Designing a nanobody against Skp

The target is Skp, the periplasmic chaperone for outer membrane proteins, from Arboricoccus pini.

Target sequence: MFVIPNVGNAEDAATSPASPDAKADQNALPMPTTVAAVVDFQRLMSDAKAAKDINDQVEARRKSYLDELSAEEQHLYDTDKEIARQRSVLAPEVYTQKRRDFEQRVQQAQRLSQERRQQLEAVRARALGTVRQAVIEVVDELAKQRGFNLVLPSSTVLLFAPDLDLTQDVLAILDKKLPHVEVPDTAN

Starting nanobody, numbered sequentially along the chain: DVQLQESGGGSVQAGGSLTLSCTASGLDLSGTTMGWYRQAPGKERELIATISKLRIIDYKDSVQGRFIITRDNTGDNTKSTVTLQMNRLKPEDTAVYYCNTREMKSKKETWGQGTRVTVSS

Predicted structure:
């Protein structure tokens, strides 16, 4: 449909759009002019003080788990050697029972190790979720202050003017508001 | 002393798979944890996976679920072969991959020469 210049008579030629088809065109009501900005979301999540703090906490806990695992592996290892040494002096059924009990202990240690890895992944993800929410809140407030109504991750944008890049401003505000986040003991 | 022989590197497109292999030879490998480290250009060497003789496994978060480490040992404990199956490879997996052994009691480490892995977009 062509736009007709608004010249001459003040009578509005009201097109009678009250038909059902006119309601289908209600998406033609004013859409806001897009005023876009960009953020490097990956950089925010890697450079934020809170994100670095979370990673330090996770690494320390992972190292603590590995230290405990090393001690348990040493114990299991000494047990394996002891059972092997006893083979020549044990009755066959006693030896078989000791091997079975040992294998169950190994499987239990393997399950604990996997459960700890999964739990650590979950608590890290939850803690980083807090940082992500804070990023969104900072971006929303900054966009309202500056009049942006669309903010895109820079990774999805081929080209943008530097004035549209909010990353440094968001990072500065985020680091002041949320310098660290406690990683929970469990993801529950 | 432990000797390591690595193989299996190369180039692959993103989303592809590669398998690395490392055979350790020594007098008694029964007290030895084996693993893989990697070093990307300009970055520090990082541990990505370990496996003990008893097959107790640890993975770095960034490879968990994509990489699979396995270990086969000879019955006399003079050879161990560790395999790293790397699936759904990403460009950030591009690095030199090093096989490593660490004795549990002495903490002595032995390192492979490194195997280059390149993942292109």
């Amino acid at each position: 449909m062509f736009v007709i210049p608004n010249v001459g008579n003040a009578e509005d030629a009201a097109t009678s759009p009250a038909s059902p088809d006119a309601k289908a065109d209600q998406n033609a009501l004013p859409m806001p002019t897009t005023v876009a900005a960009v953020v490097d979301f990956q950089r925010l999540m890697s450079d934020a003080k809170a994100a670095k703090d979370i990673n330090d906490q996770v690494e320390a806990r992972r190292k603590s788990y590995l230290d405990e695992l090393s001690a348990e592996e040493q114990h299991l290892y000494d047990t394996d050697k002891e059972i092997a040494r006893q083979r020549s002096v044990l009755a066959p059924e006693v030896y078989t029972q000791k091997r079975r009990d040992f294998e169950q202990r190994v499987q239990q240690a393997q399950r604990l190790s996997q459960e700890r890895r999964q739990q650590l992944e979950a608590v890290r993800a939850r803690a980083l979720g807090t940082v992500r929410q804070a990023v969104i809140e900072v971006v929303d407030e900054l966009a309202k202050q500056r009049g942006f109504n669309l903010v895109l991750p820079s990774s999805t944008v081929l080209l943008f003017a530097p004035d549209l890049d909010l990353t440094q401003d968001v990072l500065a505000i985020l680091d002041k508001k949320l310098p660290h986040v406690e990683v929970p003991d469990t993801a529950n | 002393d432990v000797q390591l022989q690595e193989s299996g590197g190369g180039s692959v497109q993103a989303g592809g798979s590669l398998t690395l292999s490392c055979t350790a030879s020594g007098l008694d490998l029964s007290g030895t944890t084996m693993g893989w480290y990697r070093q990307a250009p300009g970055k520090e060497r990082e541990l990505i996976a370990t496996i003990s003789k008893l097959r107790i496994i640890d993975y770095k978060d960034s490879v968990q679920g994509r990489f699979i480490i396995t270990r086969d040992n000879t019955g006399d404990n003079t050879k161990s072969t560790v395999t790293l199956q790397m699936n759904r490879l990403k460009p950030e997996d591009t690095a030199v991959y090093y096989c490593n052994t660490r004795e549990m009691k002495s903490k002595k480490e032995t390192w492979g020469q490194g195997t280059r892995v390149t993942v292109s977009s």

All structures and binding effects here are predicted by computation, not measured.

What happens when the binder changes G to R at position 31, L to F at position 54 and R to P at position 55? Predicted affinity increases greatly, and this becomes the running best. In CDR1, R31 lies against target Y77, which glycine only grazed. In CDR2, the larger F54 keeps leucine's contacts with target L76 and V106 and adds Y77 and F102, while P55 gains a backbone hydrogen bond to target Q110. Fuller coverage of this hydrophobic patch may help, but the trial cannot apportion credit.

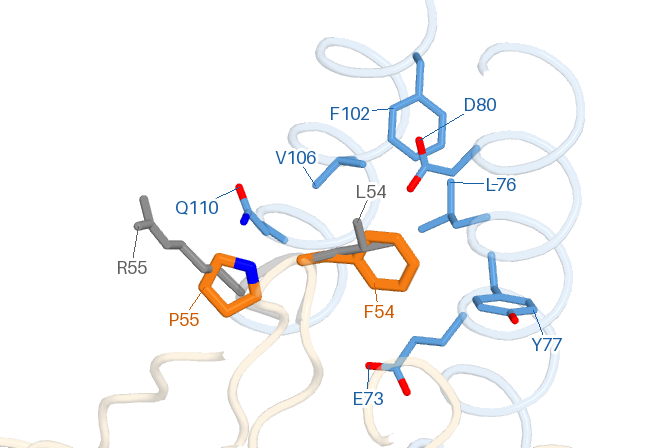
L to F at position 54 and R to P at position 55, with old side chains gray, new ones orange and target residues, including L76, Y77, F102 and Q110, blue. Dashes in these pictures mark polar contacts in a single prediction; the text follows the consensus of the predictions, so the two can differ.

What does D to L at position 58, in CDR2, do? Predicted affinity is about unchanged, and the running best keeps aspartate. D58 forms a salt bridge with target R62 and touches L66, whereas leucine meets target S113 and Q114 in a shifted pose. New backbone hydrogen bonds to target Q114 and E121 may offset the losses.

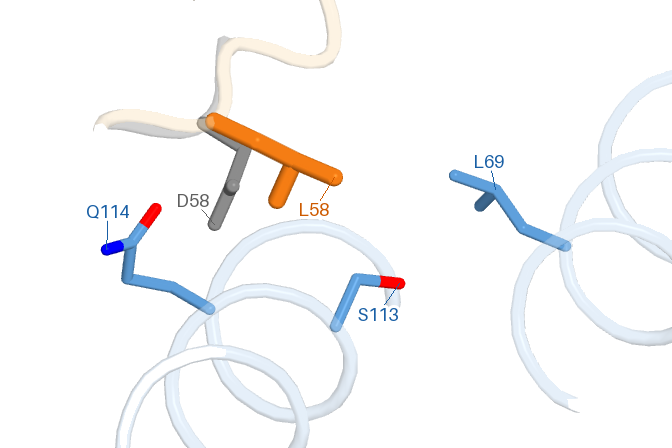
D to L at position 58, with the old binder overlaid on the new pose, near target L69, S113 and Q114.

How does R to K at position 102, in CDR3, fare? The design is more likely to bind, by the model, and becomes the running best. Neither of these positive side chains touches the target consistently, so the contacts do not explain the gain.

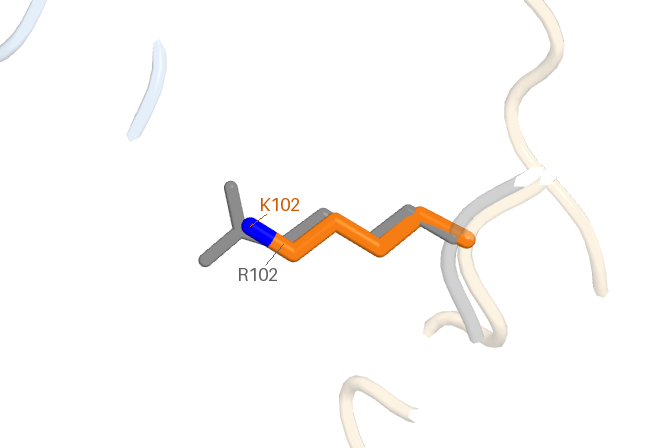
R to K at binder position 102, with no target residue near enough to show.

What follows from K to N at position 53, I to D at position 57 and Y to E at position 59? The modelled interface deteriorates sharply, and these CDR2 replacements are dropped. Both new acids pair with target R117, but N53 rests on target Y77 and gives up lysine's salt bridge to target D80. The pose shifts, and hydrogen bonds from CDR1 to target Y77 and E73 disappear. The new charge pairs apparently cannot repay those costs.

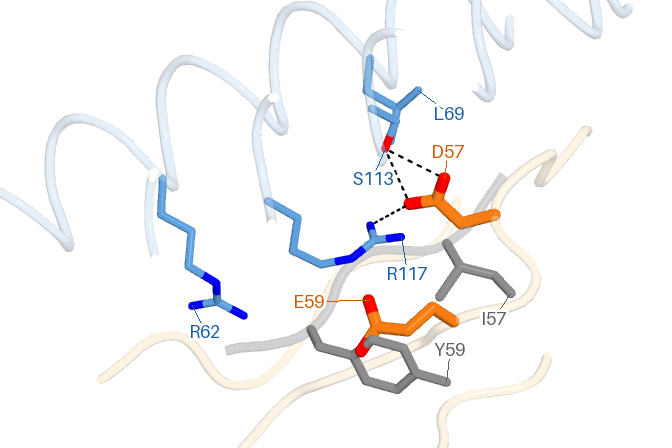
I to D at position 57 and Y to E at position 59, with target R62, L69, S113 and R117.

What about P to K at position 55? Predicted affinity decreases, so proline stays. Its backbone hydrogen bond to target Q110 gives way to a glancing contact, although binder F54 picks up such a bond. Proline's rigid ring may hold CDR2 in a shape that suits this surface.

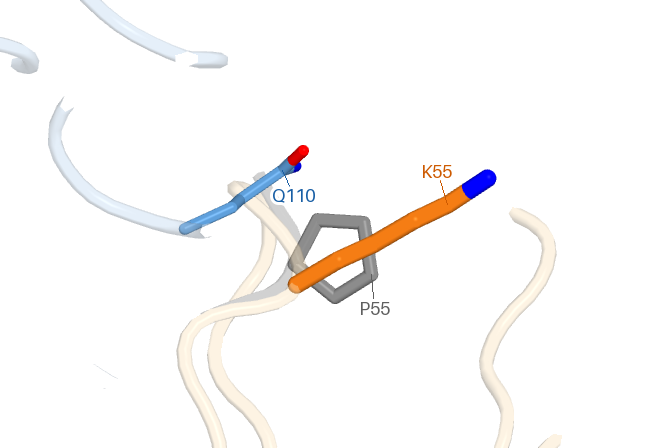
P to K at position 55, beside target Q110.

How does the model treat S to A at position 52, D to S at position 58 and Y to N at position 59? It finds the design far less likely to bind than the running best, and cannot place it reliably. Previously, S52 hydrogen-bonded to target E73, D58 paired with target R62, and Y59 lay against target R117. Removing the hydroxyl, charge and ring together may leave CDR2 poorly anchored.

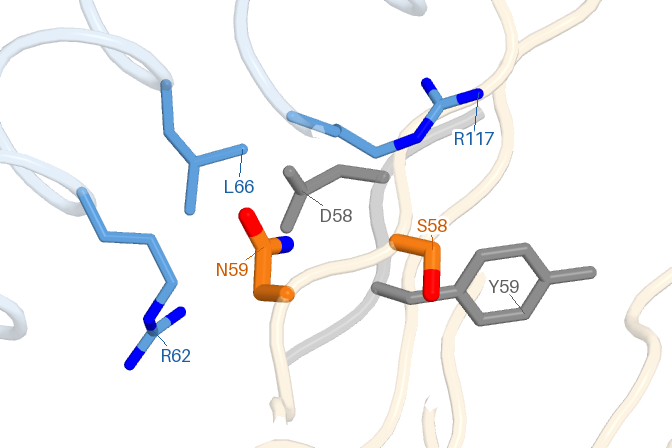
D to S at position 58 and Y to N at position 59, with target R62, L66 and R117.

What comes of D to E at position 28, R to W at position 31 and Y to F at position 59? Predicted affinity decreases steeply, and the running best stands. Where arginine rested on target Y77, W31 spreads across target E73, L76, Y77, D80 and F102. Yet the pose moves: E28 loses the hydrogen bond to target Y77, F59 leaves target R117, and binder K53 parts from target D80. A bulky residue may win contacts at its neighbours' expense.

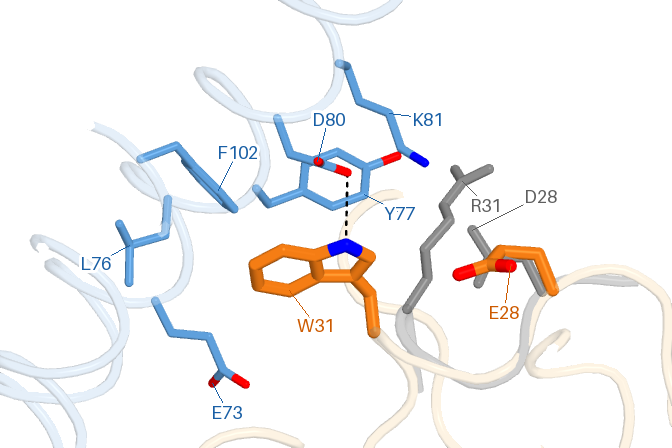
R to W at position 31 and D to E at position 28, with the old binder overlaid on the new pose, near target Y77, D80 and K81.

What is the effect of R to F at position 31, F to V at position 54 and M to S at position 104? The design is much less likely to bind, by the model, and is set aside without a dependable pose. All three former side chains touched target Y77. Valine and serine are smaller than those they replace and may leave that helix poorly covered.

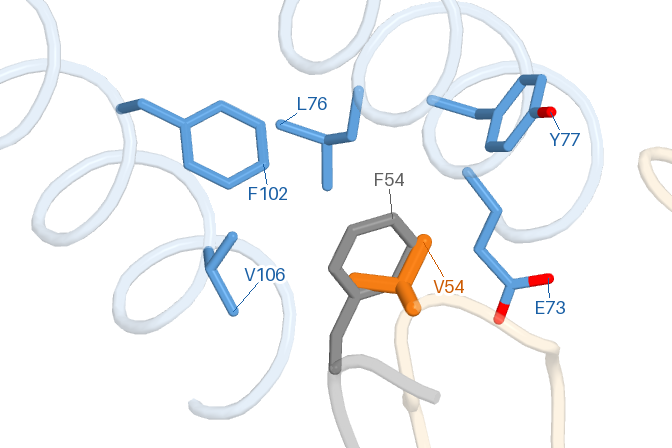
F to V at position 54, with target E73, L76, Y77, F102 and V106.

How about S to V at position 30, D to Q at position 58 and M to T at position 104? The modelled interface deteriorates greatly against the running best. V30, like serine, only brushes target Y77. Neutral Q58 trades the salt bridge with target R62 for contact with L69, and the shorter T104 keeps target Y77 but loses E73. Either loss could contribute.

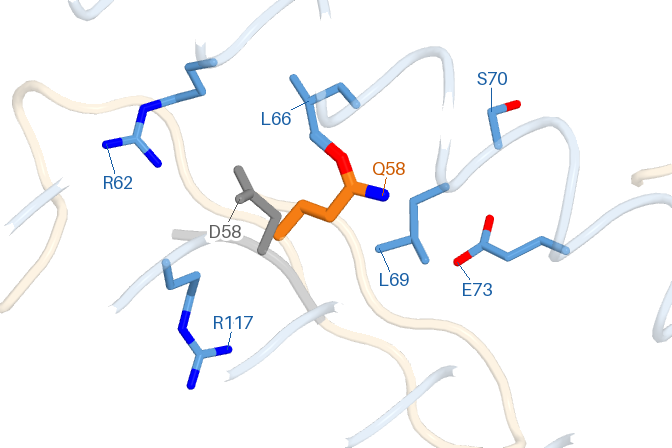
D to Q at position 58, with target residues including R62, L66 and L69.

Where do D to T at position 58, Y to N at position 59 and K to R at position 105 lead? Predicted affinity decreases markedly, and none is kept. In CDR3, R105 gains a salt bridge to target D78. However, T58 loses the one to target R62, and N59 scarcely reaches target R117, suggesting that the CDR2 losses outweigh the gain.

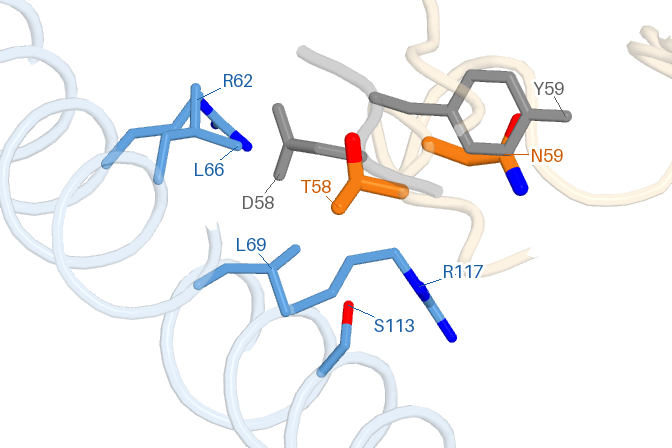
D to T at position 58 and Y to N at position 59, near target R62, L66 and R117.

What does a charge reversal, D to R at position 58, do? The design is far less likely to bind than the running best, by the model. Arginine lies along target L66 and L69, but cannot pair with the positive target R62 and may repel it. Hydrogen bonds from CDR1 to target Y77 and E73 also vanish.

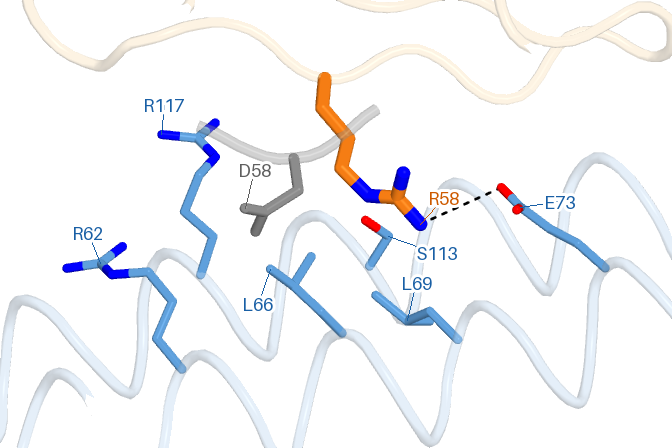
D to R at position 58, near target R62, L66, L69 and E73.

What results from S to M at position 52, F to Y at position 54 and I to V at position 56? The modelled interface deteriorates severely, leaving the running best unchanged. M52 swaps a hydrogen bond to target E73 for packing, and the smaller V56 loses target L69 and E73. Y54 keeps the ring's contacts and hydrogen-bonds to target D80, possibly displacing binder K53, whose salt bridge there disappears.

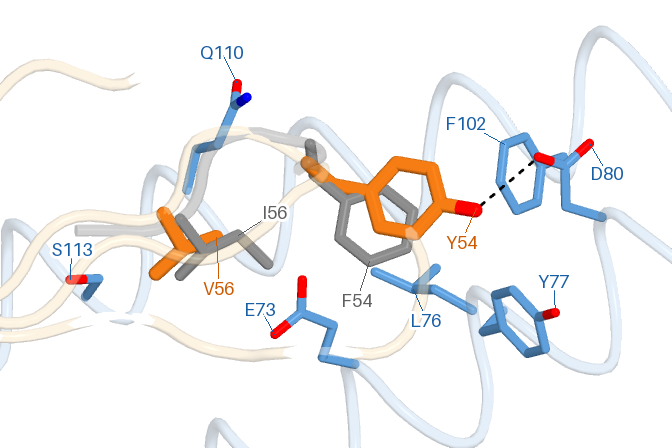
F to Y at position 54 and I to V at position 56, near target E73, L76, Y77 and D80.

How do S to P at position 30, F to Y at position 54 and Y to D at position 59 fare? Predicted affinity decreases greatly, and all are discarded. Position 30 still just grazes target Y77. Y54 hydrogen-bonds to that residue's backbone but no longer packs against it or target E73, while D59 replaces ring contact with a salt bridge to target R117. These contacts single out no clear cause.

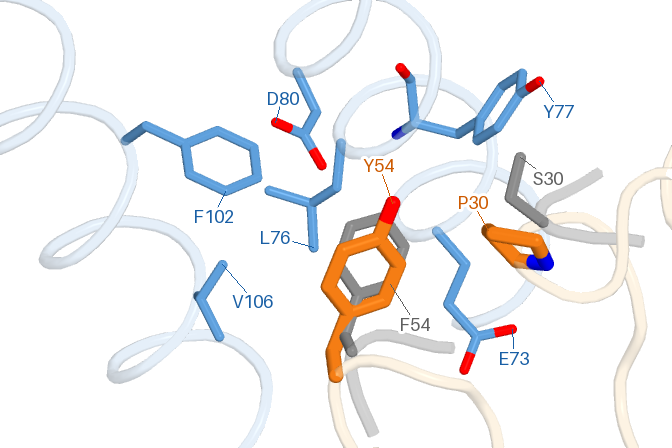
F to Y at position 54 and S to P at position 30, near target L76, Y77, F102 and V106.

What does D to N at position 58 change? The design is much less likely to bind, by the model, so aspartate remains. Asparagine is similar in size and still touches target L66, but loses the salt bridge to R62. Binder I57 and Y59 also lose contacts with target R117. Negative charge therefore seems important in this pose; leucine's even result came with a different one.

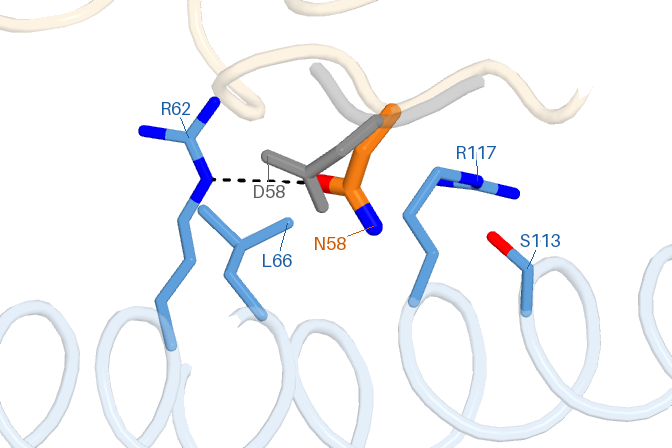
D to N at position 58, with target R62, L66, S113 and R117.

What happens with F to T at position 54, I to L at position 56 and Y to W at position 59? Predicted affinity decreases far below the running best, and no trustworthy pose emerges. Threonine probably cannot cover target L76, F102 and V106 as phenylalanine did, though reshaping the side chains that met target A109 and R117 may also matter.

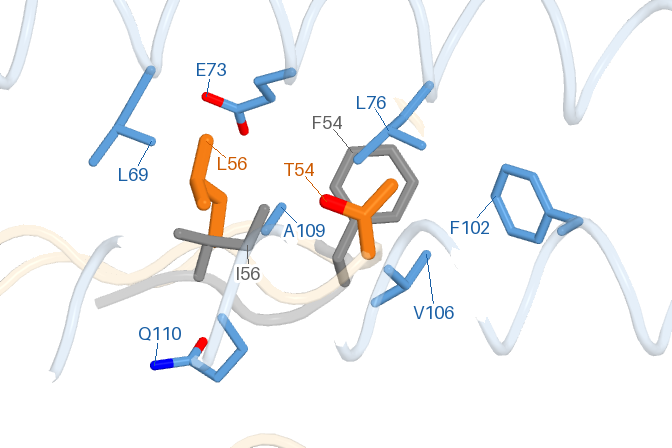
I to L at position 56 and F to T at position 54, near target L69, L76, F102 and A109.

The best design overall carries R31, F54, P55 and K102. Its interface is confidently modelled, and its predicted affinity is far above the start's.

Final sequence: DVQLQESGGGSVQAGGSLTLSCTASGLDLSRTTMGWYRQAPGKERELIATISKFPIIDYKDSVQGRFIITRDNTGDNTKSTVTLQMNRLKPEDTAVYYCNTKEMKSKKETWGQGTRVTVSS

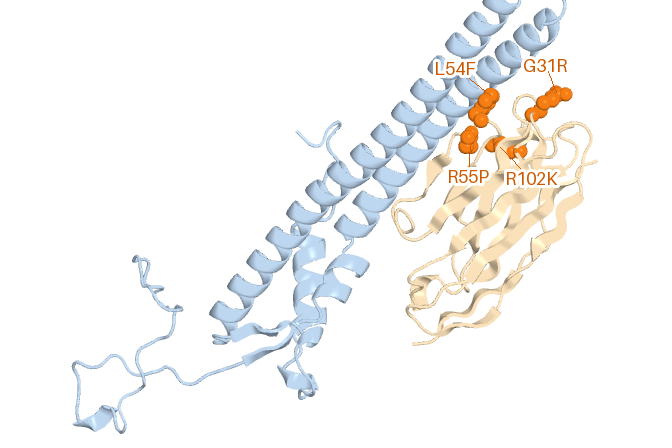
The final complex, with the target pale blue, the binder pale orange and side chains that differ from the start as orange spheres.

What does this target want from a binder? The predictions favor an interface centred on CDR2: aromatic F54 against target L76, Y77, F102 and V106, rigid P55 beside target Q110, and hydrophobic I56 against target L69 and A109. Around these, binder S52 offers a hydroxyl to target E73, K53 a positive charge to target D80, D58 a negative charge to target R62, and Y59 a ring to target R117. The long binder side chains R31 and M104 cover target Y77.

Only the binder's P55, D58 and K102 are supported by single replacements; the rest is inferred from combined trials. The predictions argue against neutralizing or reversing D58 in this pose and, less certainly, against shrinking F54, adding a hydroxyl to it, replacing Y59, or gaining new salt bridges at the cost of established contacts.